Q: How does a binder grip a helical surface where nonpolar side chains sit among acidic groups and exposed backbone? Covering the greasy parts also takes water from their polar neighbours, which then need new partners. The target here is the VOC domain of MelA from Shewanella colwelliana, and the binder is a nanobody.

Target: GIEFTEFATPDLDFMHKVFIDFGFSKLKKHKQKDIVYYKQNDINFLLNNEKQGFSAQFAKTHGPAISSMGWRVEDANFAFEGAVARGAKPAADEVKDLPYPAIYGIGDSLIYFIDTFGDDNNIYTSDFEA

Starting binder: EVQVVESGGGLVQPGGSLRLSCAASGFPSSFIVAIIGWYRQAPGNQHERVAIILRDGETNYPDSVKGRFTISRDNAKNTGYLQMNSLKSEDTAVYYCATLIRSSSNRYSEYWGQGTQVTVSS

A: Every structure and binding outcome here is computed, not measured. Numbering is sequential along each chain, with no antibody scheme. Initially, the binder's CDR1 lies against target E81 and V84, CDR2 against A85, and framework R49 hydrogen-bonds to the helix backbone. CDR3 reaches from target N77, F80 and E81 across to P90, D93 and P101.

Q: Does the binder candidate I35->K + R102->K + R107->N bind more tightly or more loosely than the start?

A: More loosely, by prediction, so the start remains the running best. Originally, binder I35 rests against target E81 and V84, while R102 and R107 form salt bridges with target E81 and D93. The candidate has no reliable placement, so its contacts cannot single out a culprit.

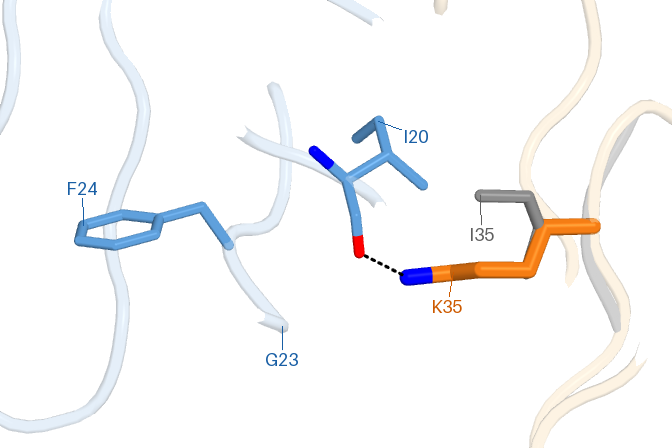
I35->K with the old binder laid onto the new pose, showing the old side chain in gray, the new in orange, and target I20, G23 and F24 in blue. Here and below, any dashes link polar atoms that lie close in one sampled model; some don't hold up in repeat predictions, and the text doesn't count them.

Q: Relative to the running best, is R102->N a tighter or a looser binder?

A: Neither; predicted affinity is about the same, and the mutation is not kept. This CDR3 residue loses its salt bridge to target E81 and now only grazes N77 and E81. New contacts elsewhere, including binder D56 against target F78, may compensate.

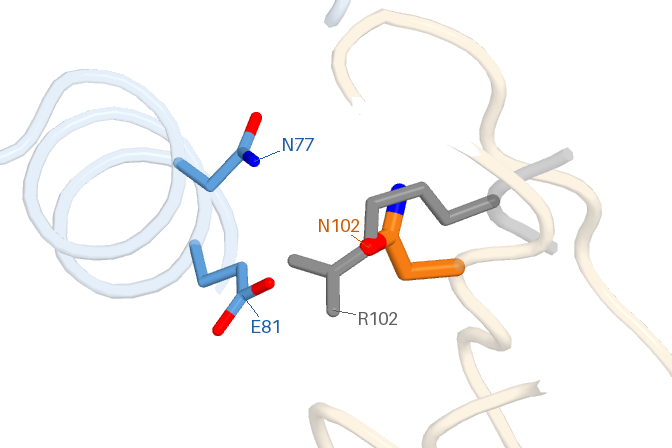
R102->N beside target N77 and E81.

Q: Does F31->S bind more tightly than the running best?

A: Yes, it is predicted to, and it is carried forward. Neither side chain at this CDR1 position makes steady contact with the target, and binder Y108 loses a backbone hydrogen bond to target D93. The contacts do not explain the gain.

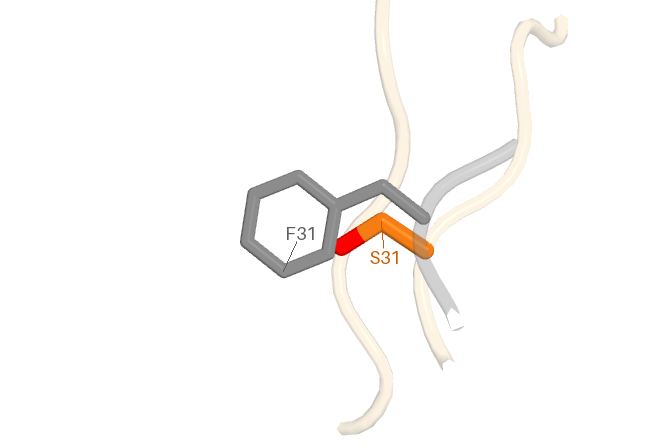
F31->S, with no target residue near enough to draw.

Q: Is binding gained or reduced with L54->A + R107->G?

A: Neither; modelled binding is about unchanged, and the running best stays. In CDR2, L54 lies against target E81 and A85, whereas alanine hardly reaches A85. In CDR3, glycine gives up the salt bridge to target D93. Binder Y108 regains its backbone bond to D93, which may offset these losses.

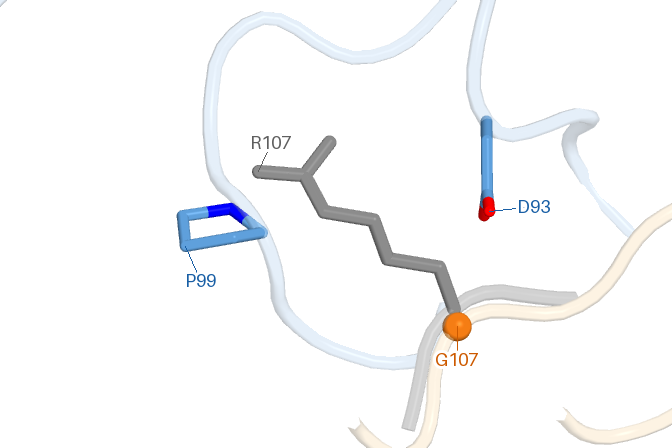
R107->G beside target D93 and P99.

Q: Briefly: L100->F + N106->G and binding?

A: The pair improves predicted binding, and both CDR3 mutations are kept. Binder L100 contacts target F80, V84 and P90; phenylalanine covers F80, P90 and A92, and its broad ring plausibly suits that nonpolar patch. Glycine keeps a hydrogen bond to target N77, using its backbone. Binder N60 also settles against target A85. Neither mutation can be credited alone.

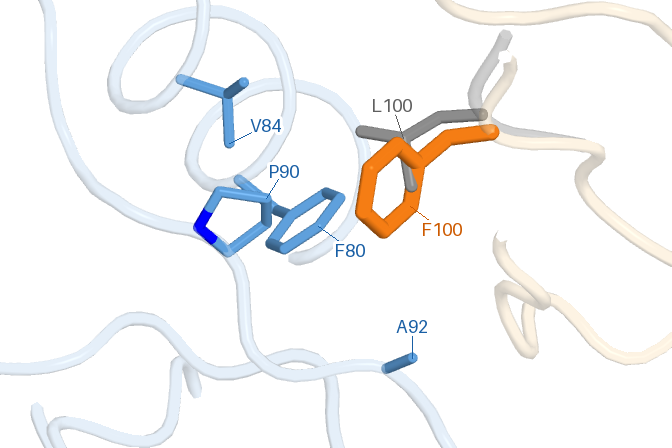
L100->F among target F80, V84, P90 and A92.

Q: With L54->T, is binding tightened or loosened?

A: Seemingly neither, in the prediction, so leucine stays. The shorter threonine only brushes target E81 and A85, where leucine makes fuller contact, while binder N60 gains contact with target R86. In this setting, leucine's extra reach appears dispensable.

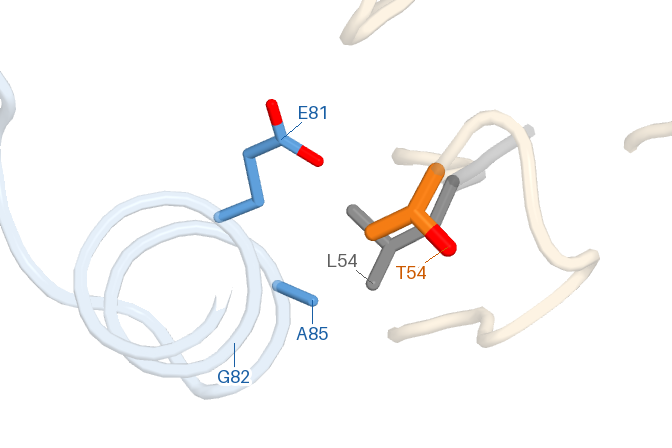
L54->T beside target E81, G82 and A85.

Q: Does G106->T + Y108->L bind more tightly or more loosely than the running best?

A: Far more loosely, by prediction, and both are dropped. Binder Y108 hydrogen-bonds to target N77 and E81, lies against those two plus F80 and P101, and pairs backbones with D93. Binder G106 also bonds to N77. Leucine lacks the ring and hydroxyl, and threonine restricts the backbone more than glycine does. Either could matter, but the candidate yields no trustworthy pose to inspect.

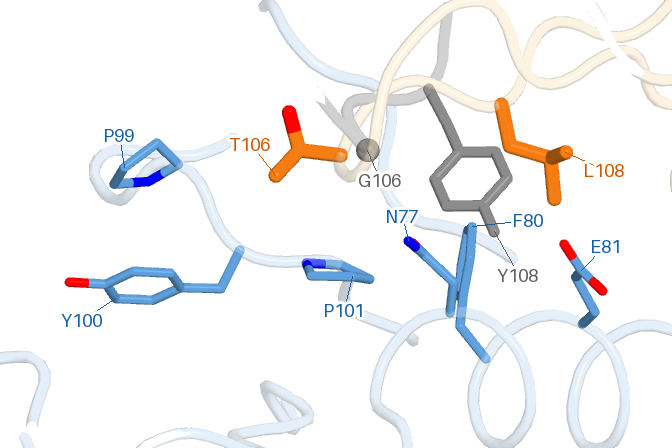
G106->T + Y108->L with target N77, F80, E81, P99, Y100 and P101.

Q: Relative to the running best, is S103->D tighter or looser?

A: Neither; computed affinity roughly matches, and serine stays. This CDR3 position has no lasting target contact with either residue. A salt bridge between binder E58 and target R86 disappears at no evident cost.

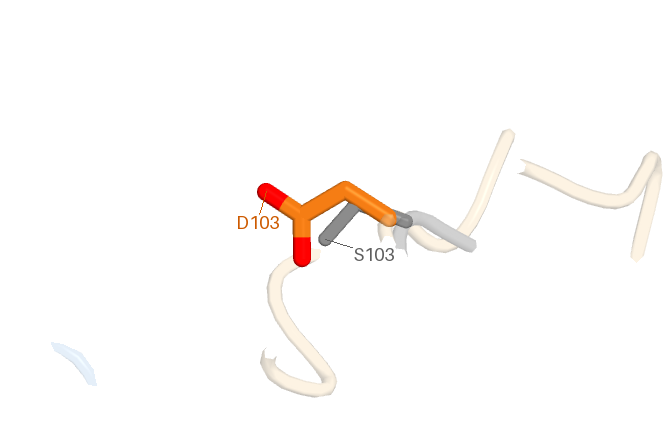
S103->D, with no target residue within drawing range.

Q: Does I32->R + L54->T + D56->T bind more tightly than the running best?

A: Yes, the prediction is tighter, and all three are carried forward. Binder positions 32 in CDR1 and 56 in CDR2 make no steady target contact before or after. T54 keeps leucine's contact with target A85 but leaves E81. Adding arginine and removing aspartate makes the binder more positive, which might suit this acidic site, though the direct contacts offer no clear explanation.

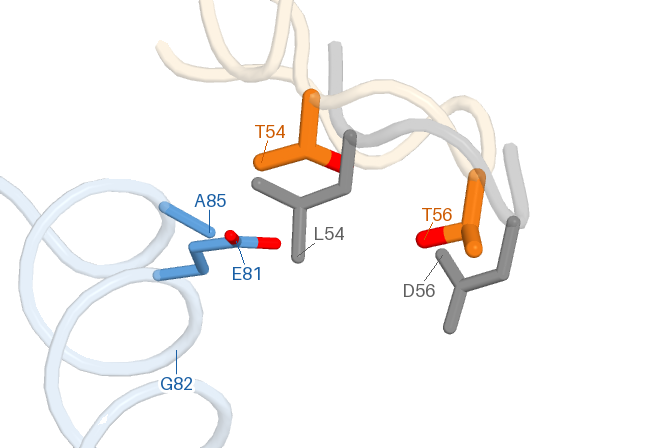
L54->T + D56->T near target E81, G82 and A85.

Q: Is binding gained or reduced with Y108->L alone?

A: Greatly reduced, in the model, so tyrosine stays. Leucine still meets target F80 and P101, but loses the hydrogen bonds to N77 and E81, and its backbone bonds to target K96 and P99 instead of D93. Binder R49 also lets go of target G87 and A88. Nonpolar bulk seems insufficient here: tyrosine both covers the greasy surface and satisfies its polar neighbours.

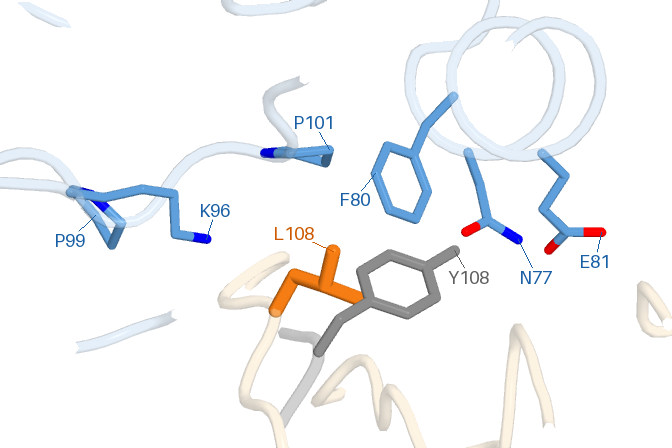
Y108->L with target N77, F80, E81, K96, P99 and P101.

Q: Briefly: T54->A + R102->Q + E110->Q and binding?

A: They badly impair predicted binding, and none is kept. Alanine scarcely reaches target A85, where threonine rests. Q102 hydrogen-bonds to target N77 but forfeits the E81 salt bridge. CDR3 position 110 loses its charge while still only skimming target A92 and E94. Binder R49, N60 and G106 each lose a hydrogen bond. Since R102->N is tolerated in the starting design, the missing salt bridge cannot be assumed to explain the drop.

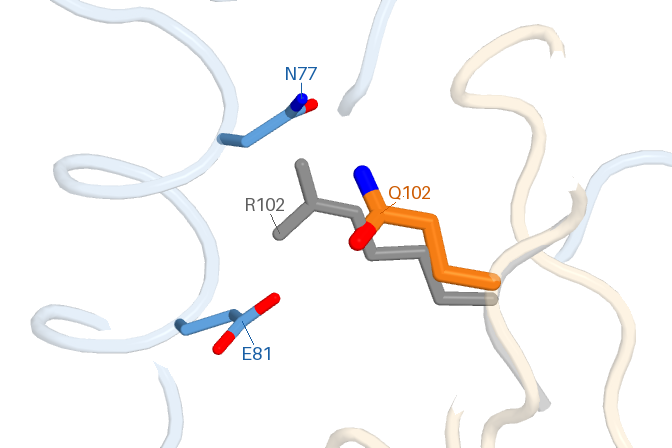
R102->Q beside target N77 and E81.

Q: With F100->V + R102->Q, is binding tightened or loosened?

A: Much loosened, by the look of the model, and the running best stands. Valine retains only a faint contact with target F80, where phenylalanine spans F80, P90 and A92. Glutamine again trades the target E81 salt bridge for a hydrogen bond to N77. The binder shifts, and its R49 leaves target G87 and A88. An underfilled nonpolar patch is a plausible cause, though the two mutations are not separated.

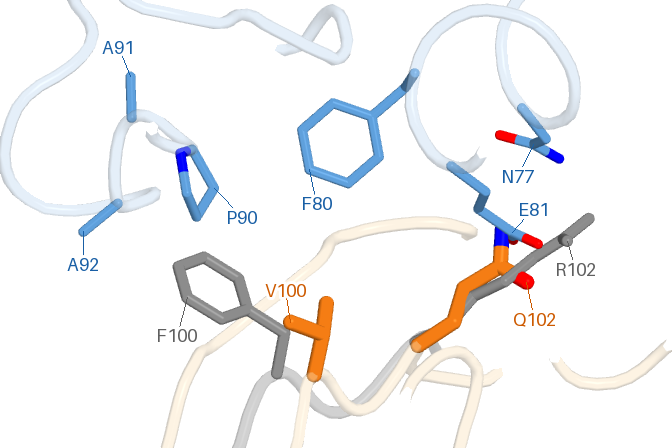
F100->V + R102->Q with target N77, F80, E81, P90, A91 and A92.

Q: Does T54->L bind more tightly or more loosely than the running best?

A: More loosely, by prediction, so threonine stays. Leucine restores contact with target E81 alongside A85, while binder R107 loses its packing against target D93. Other contacts are gained, so the cause is unclear. The two residues perform alike before I32->R + D56->T, which suggests that threonine's advantage depends on the surrounding binder sequence.

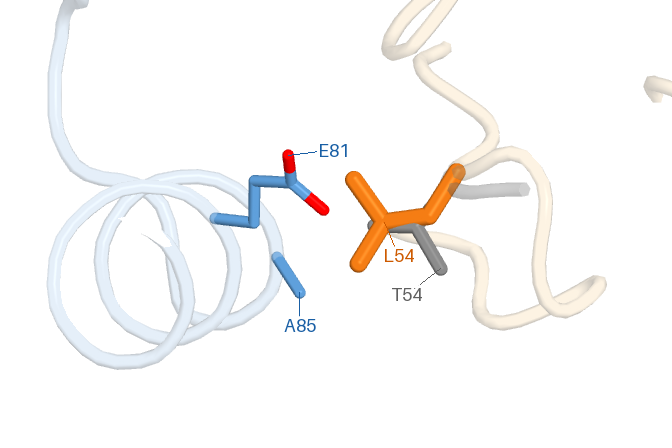
T54->L beside target E81 and A85.

Q: Relative to the running best, is P28->S + S109->G + E110->Q tighter or looser?

A: Far looser, as computed, and all are discarded. CDR1 position 28 has no steady target contact either way. CDR3 positions 109 and 110 only graze the target's A92 to E94 stretch, before and after. Binder R55 even gains a salt bridge to target E81, so contacts do not account for the loss. Removing proline and adding glycine might make the loops floppier, or the charge at 110 might matter.

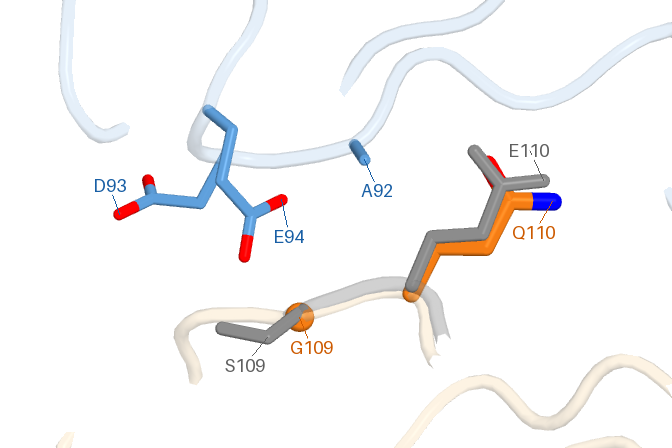
S109->G + E110->Q near target A92, D93 and E94.

Q: Does E110->Y bind more tightly than the running best?

A: No; predicted binding is far weaker, and glutamate stays. Tyrosine makes more contact than glutamate, lying against target A92 and forming a backbone hydrogen bond to E94. However, binder F100 loses target F80, R107 loses its salt bridge to target D93, and R49 its bond to target A88. The larger residue may gain local contact by unsettling the wider interface.

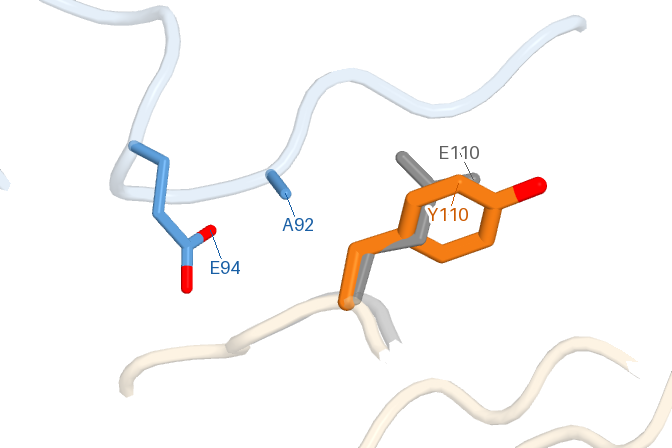
E110->Y beside target A92 and E94.

Q: Which design is best overall?

A: The one carrying F31->S + I32->R + L54->T + D56->T + L100->F + N106->G. It is predicted to bind far better than the start, with a confidently modelled interface.

Final binder: EVQVVESGGGLVQPGGSLRLSCAASGFPSSSRVAIIGWYRQAPGNQHERVAIITRTGETNYPDSVKGRFTISRDNAKNTGYLQMNSLKSEDTAVYYCATFIRSSSGRYSEYWGQGTQVTVSS

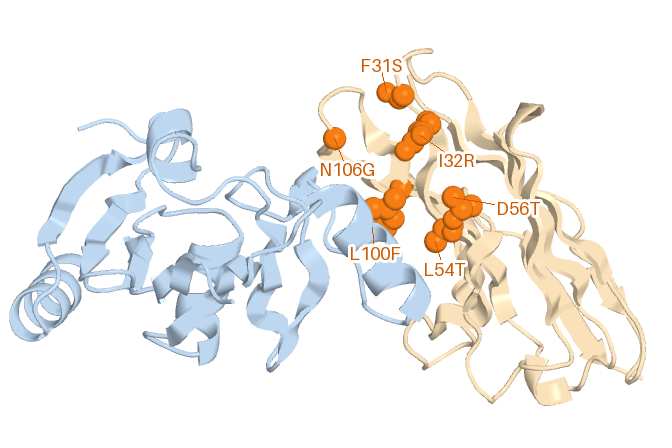
The whole final complex, with the target pale blue, the binder pale orange, and side chains that differ from the start as orange spheres.

Q: What does this target want from a binder?

A: The predictions favor two aromatic residues in CDR3. Y108 has the clearest support, covering target F80 and P101 while hydrogen-bonding to N77 and E81. F100 spans target F80, P90 and A92, and is favored together with G106, whose backbone bonds to target N77. Binder R102 and R107 pair with target E81 and D93, although each can be lost without clear cost in some backgrounds.

Around target V84 and A85, the models favor nonpolar binder I35 and I52, plus a compact T54 when R32 and T56 are present. Binder R49 and N60 supply hydrogen bonds to the target's backbone. Serine is preferred to phenylalanine at binder position 31, and E110 is best retained, since every candidate replacing it fares far worse, although neither position makes much contact.

The predictions argue against leucine at binder position 108, shrinking 100 while neutralizing 102, and tyrosine at 110, where added contact at the edge comes with losses at the centre.